The target was a HEAT repeat domain-containing protein from Planctomycetota.

Target sequence: MARRSFLLLLATFALLGGALSCRKPTSEVRAELVSGTPTQQARAAVRLAGRQDVESVPDLIRLLDDQDPAVRMYAIMALQDLTGRTYGYKFYASEQERAAAIQRWREALRRGEIPAAVRQEGV

Starting nanobody, numbered sequentially along the chain: QVQLVESGGGLVQTGGSLRLSCAASGRIDDNWEMGWFRQAPGKEREFVSSIFLMFGFTFYANSVKGRFTISRDNAKNTVYLQMNSLKAEDTAVYYCAAVDLLDDDDEGPDGAKYWGQGTQVTVSS

All structures and outcomes here were computed from predicted binding interfaces, not measured.

Step 1 made L101→D + D103→Q + D104→Y in the nanobody's CDR3. L101 had rested against the target's R43 and V46, both L101 and D103 had backbone hydrogen bonds to R47, and D104 had salt bridges with R23, R47 and R51. The variant was a far poorer predicted binder and was dropped. It had no reliable placement on the target, perhaps because it gave up both a hydrophobic contact and an acid well placed among arginines.

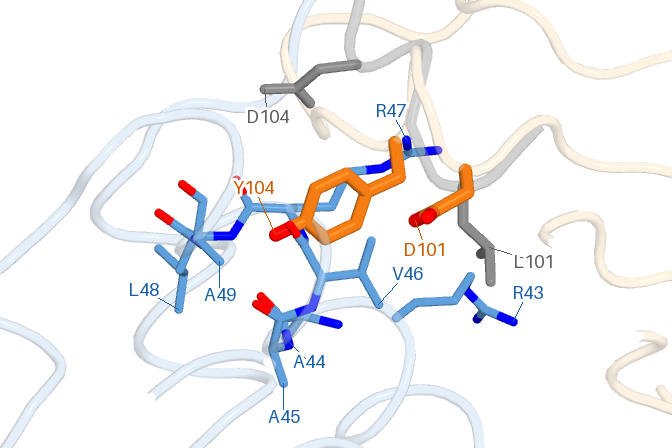
D104→Y and L101→D near target R43, V46 and R47, with old side chains gray, new ones orange and target residues blue. Dashes in these pictures mark polar contacts in a single prediction; only those that persist from model to model count as bonds in the text.

Step 2 tried L101→R + L102→I + G111→A. Next to L101, L102 had grazed the target's V46 and R47, while G111 had brushed R43. The calculation strongly disfavored the set. No clear binding geometry emerged, and repulsion between the new arginine and the target's arginines may have contributed.

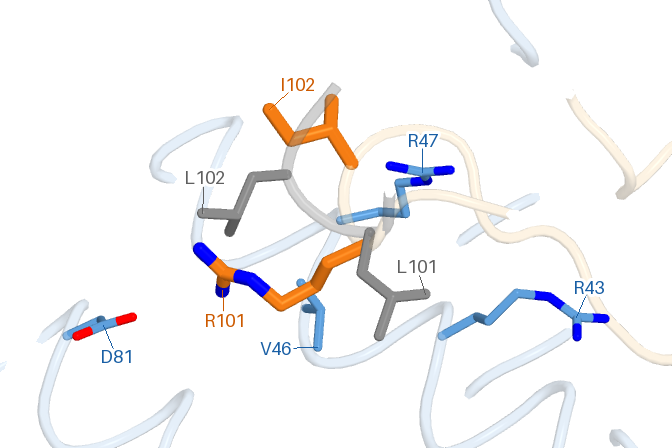
L101→R and L102→I beside target R43, V46, R47 and D81.

In step 3, F52→V + D105→E changed a CDR2 ring that lay against the target's T39, A42, R43 and Y74, and an acid paired with its R23. This design was predicted to bind far worse. Its contacts were uncertain, but valine may have been too small to span the ring's patch.

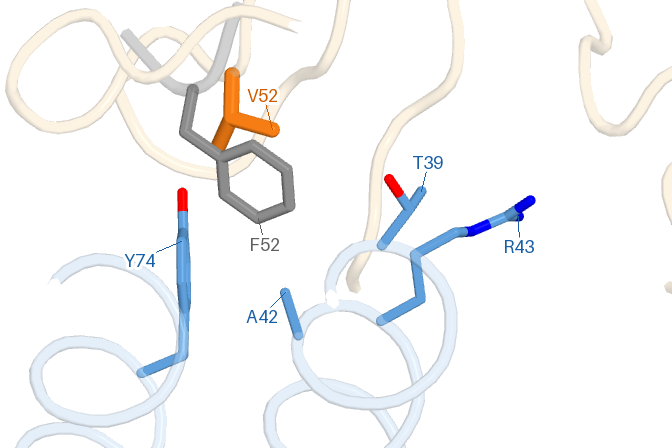
F52→V among target T39, A42, R43 and Y74.

Step 4 combined F57→W + L102→Y + D106→G. F57 had covered the target's P69, A70, M73 and F91, whereas L102 only skimmed V46 and R47, and D106 skimmed C22. The result was a better predicted binder and replaced the start as the parent sequence.

W57 kept the same partners, Y102 settled against V46, and G106 formed a hydrogen bond with C22, backbone to backbone. Elsewhere, the binder's M54, L101 and D104 lost their packing with M77, V46 and R51, respectively. Larger rings may have covered the nonpolar surface better, and glycine may have let the loop approach more closely, but no edit could be credited alone.

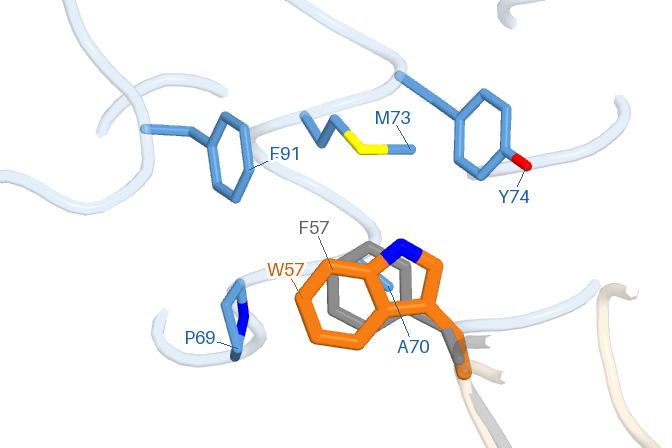
F57→W with target P69, A70, M73, Y74 and F91.

Step 5, W57→F + L101→I + Y102→L, reversed the changes facing the target's P69 patch and V46, and replaced the leucine lying on R43. It was expected to be a weaker binder than the parent sequence. F57 no longer reached P69 and L102 made only glancing contacts, although I101 added one with the target's Y74. This suggested that W57, Y102 or both were useful, though the isoleucine could also have carried a cost.

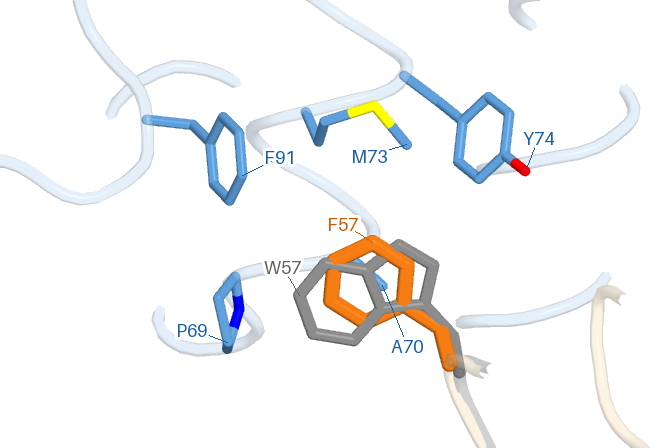
W57→F beside target P69, A70, M73 and F91.

Step 6 introduced D100→K + Y102→W, where D100 had lightly contacted the target's R47 and Y102 had leaned on V46. The pair was predicted to be very harmful. The complex could not be modelled with confidence. A lysine near R47 may have been repelled, or the bulkier ring may not have fitted.

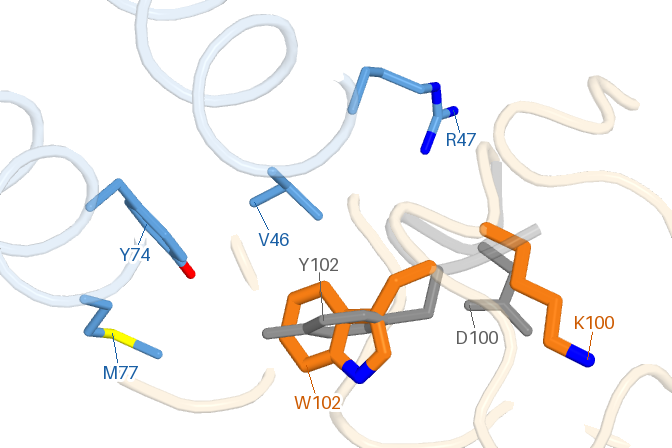
D100→K and Y102→W near target V46, R47, Y74 and M77.

In step 7, F55→L + W57→D replaced two CDR2 rings. Both had touched the target's M73, and W57 also met P69, A70 and F91. A much weaker binder was expected. The nanobody had no dependable position, plausibly because a small, charged aspartate was a poor match for that nonpolar patch.

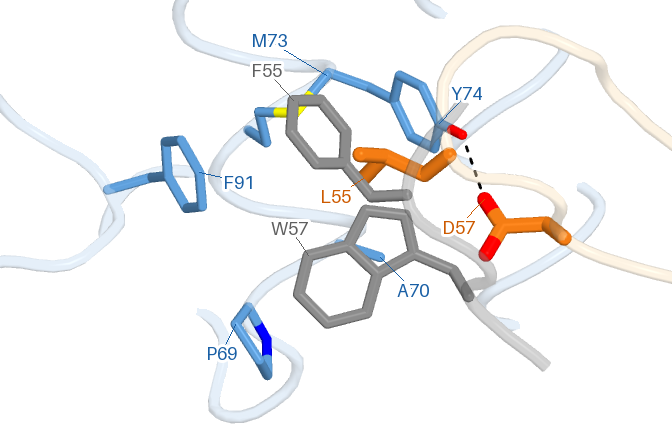
F55→L and W57→D with target P69, A70, M73 and F91.

Step 8 made F52→P + L101→S. In the parent sequence, F52 contacted the target's T39, A42 and Y74, while L101 lay along R43 and hydrogen-bonded to R47. The variant was predicted to bind far worse. Its interface was unresolved, but the edits removed much hydrophobic surface, and proline may also have strained CDR2.

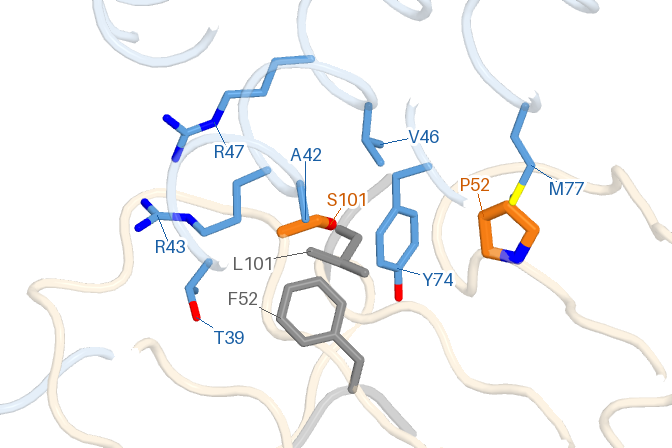
F52→P and L101→S among target T39, A42, R43, R47 and Y74.

Step 9 paired F55→G + D105→W. F55 had rested on the target's M73, and D105 by now only brushed C22 and R23. The calculation favored this design, and it became the parent sequence.

G55 had no lasting contact, but W105 lay against C22 and R23, and the binder's M54 regained the target's M77. A tryptophan can lie flat along an arginine side chain, which may have offered more than a loosely engaged acid. The ring at 55 appeared dispensable here, though the two edits were not tested separately.

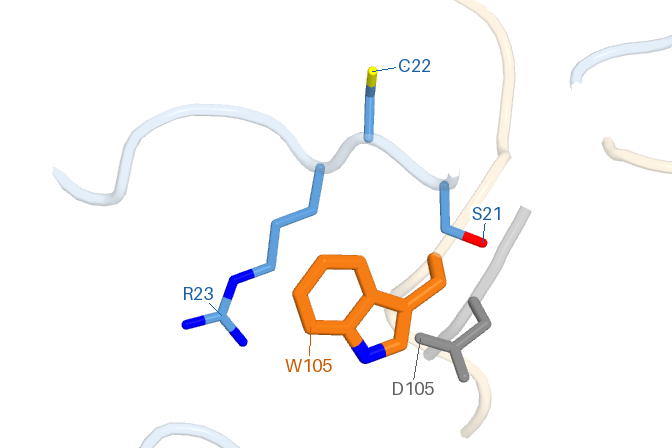
D105→W beside target S21, C22 and R23.

Step 10 tried V99→L + Y102→F + D103→A. V99 had grazed the target's R43 and R47, Y102 had contacted V46, and D103 had a backbone hydrogen bond to R47. Together they were predicted to be highly harmful. No trustworthy contacts remained to explain why, although losing an acid near the arginines or reshaping the loop could have mattered.

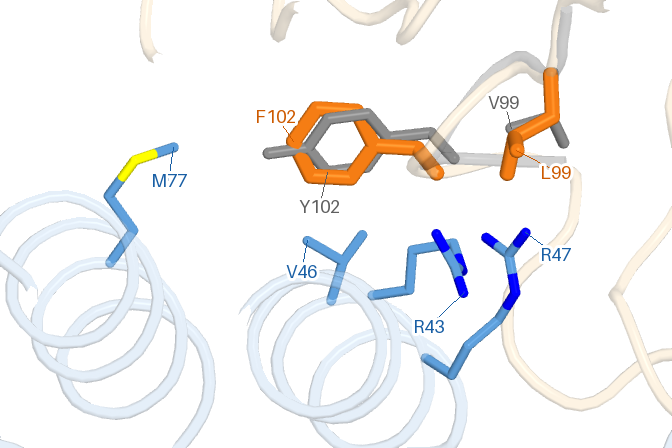
V99→L and Y102→F near target R43, V46, R47 and M77.

Step 11 was E33→F + Y102→E + W105→Q. E33, in CDR1, had formed a salt bridge with the target's R43, while Y102 covered V46 and W105 covered C22 and R23. This was a far poorer predicted binder. It found no convincing fit, possibly because a charge pair and two aromatic surfaces went at once.

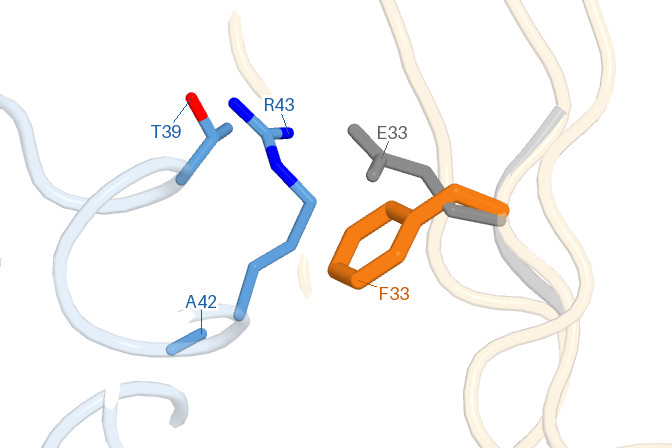
E33→F with target T39, A42 and R43.

In step 12, F52→Y + L101→M altered two residues that shared the target's R43 and Y74, with F52 also meeting T39 and A42, and L101 meeting V46 and R47. The calculation heavily disfavored the pair. Even these mild substitutions left the binding mode uncertain, suggesting that at least one position needed a precise shape.

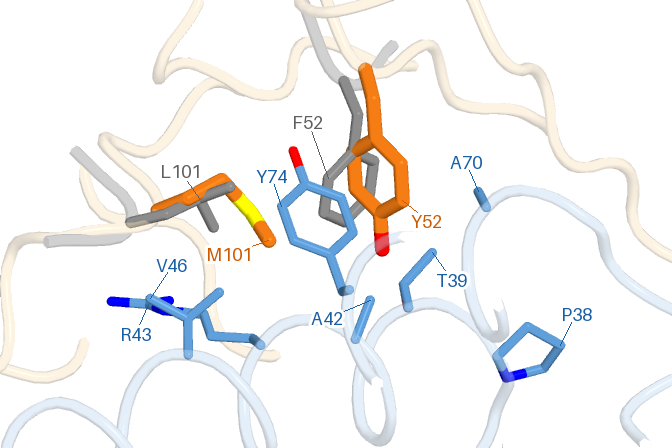
F52→Y and L101→M among target T39, A42, R43, V46 and Y74.

Step 13 applied E33→H + W57→L + L101→D, one edit in each CDR. E33 and L101 had both engaged the target's R43, and W57 had covered the patch around M73. The design was expected to be a much weaker binder. It could not be placed reliably, so an acid at 101 apparently did not make up for removing the one at 33 and shrinking the hydrophobic surface.

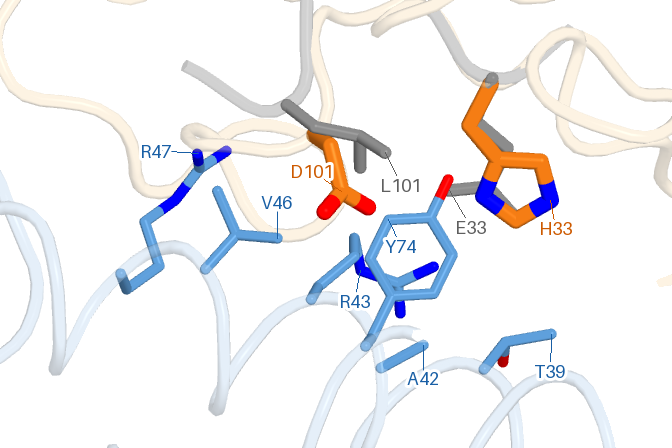
E33→H and L101→D near target R43, V46, R47 and Y74.

Step 14 made E33→D + W105→H + G106→L. E33 had paired with the target's R43, W105 had lain on C22 and R23, and G106 had bonded to the C22 backbone. Binding was predicted to be far worse. With no well-defined complex, the shorter acid, the smaller ring and the less flexible backbone were all possible causes.

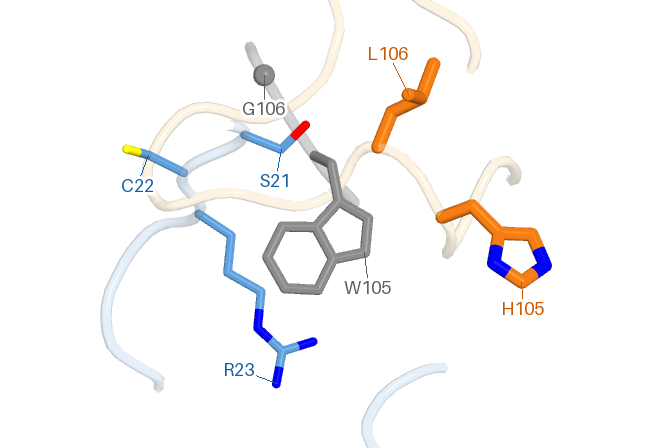
W105→H and G106→L beside target S21, C22 and R23.

Step 15 combined F52→I + D104→E. F52 had spanned the target's T39, A42, R43 and Y74, and D104 had salt bridges with R23, R47 and R51. The outcome was a far poorer predicted binder.

The nanobody shifted on the target. I52 kept A42 and Y74, while E104 held only R23. The binder's I52, M54 and W57 gained backbone hydrogen bonds to Y74, but F59 lost the target's P38 and L101 lost Y74. The new bonds apparently could not replace the lost packing and salt bridges.

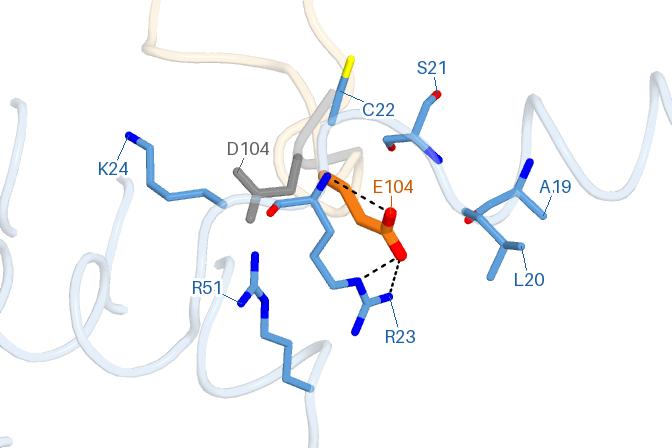
D104→E with target C22, R23, K24 and R51.

Step 16 tried W32→Y + A112→M, in CDR1 and CDR3, where neither old residue had consistently touched the target. The pair was predicted to be helpful and was kept. Y32 still had no stable contact and M112 only grazed the target's R43, so the contacts did not explain the gain. An indirect effect on loop shape was one possibility.

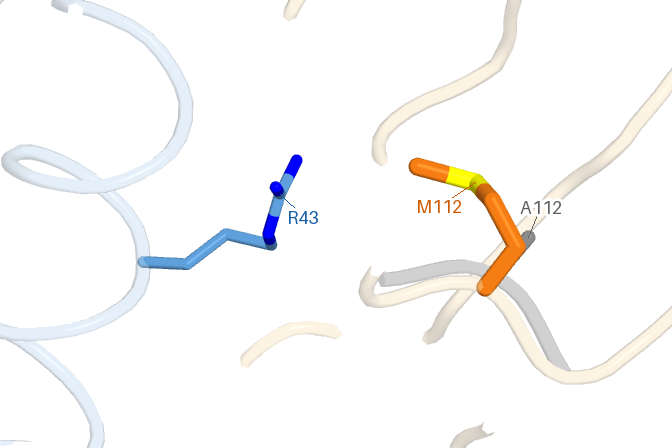
A112→M near target R43.

That design was the best overall and a far better predicted binder than the start, with a confidently modelled interface. It carried W32→Y + F55→G + F57→W + L102→Y + D105→W + D106→G + A112→M.

Final sequence: QVQLVESGGGLVQTGGSLRLSCAASGRIDDNYEMGWFRQAPGKEREFVSSIFLMGGWTFYANSVKGRFTISRDNAKNTVYLQMNSLKAEDTAVYYCAAVDLYDDWGEGPDGMKYWGQGTQVTVSS

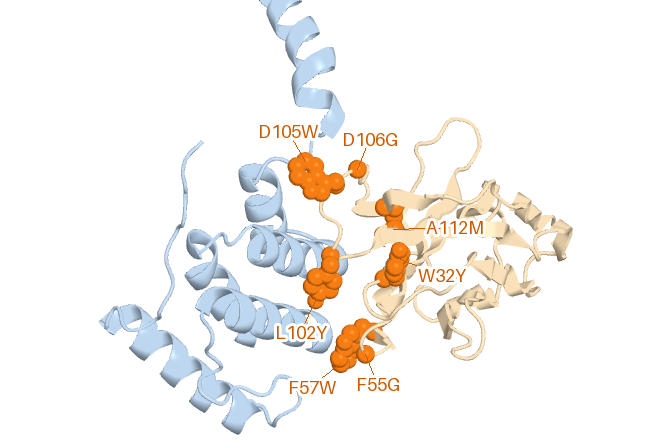
The final complex, with the target pale blue, the binder pale orange and side chains that differ from the start as orange spheres.

Against this target, the predictions favored hydrophobic side chains in CDR2: F52 on the target's T39, A42, R43 and Y74, M54 on M73 and M77, W57 on the patch of P69, A70, M73 and F91, and F59 on P38, T39 and A70. In CDR3, they favored L101 against the target's R43 and Y74, Y102 on V46, and W105 along S21 to R23, with backbone hydrogen bonds from 101 and 103 to R47. The target's basic residues were matched by acids: E33 for R43, D104 for R23, R47 and R51, and E107 for K24 and R47.

The calculation disfavored every combination that replaced the binder's E33, F52, L101 or D104, shrank W57 or W105, or put a positive charge at 100 or 101, while the acids at 105 and 106 could be given up. Because edits always came in groups, and M54, F59 and E107 were never varied, these position-by-position preferences remained inferences.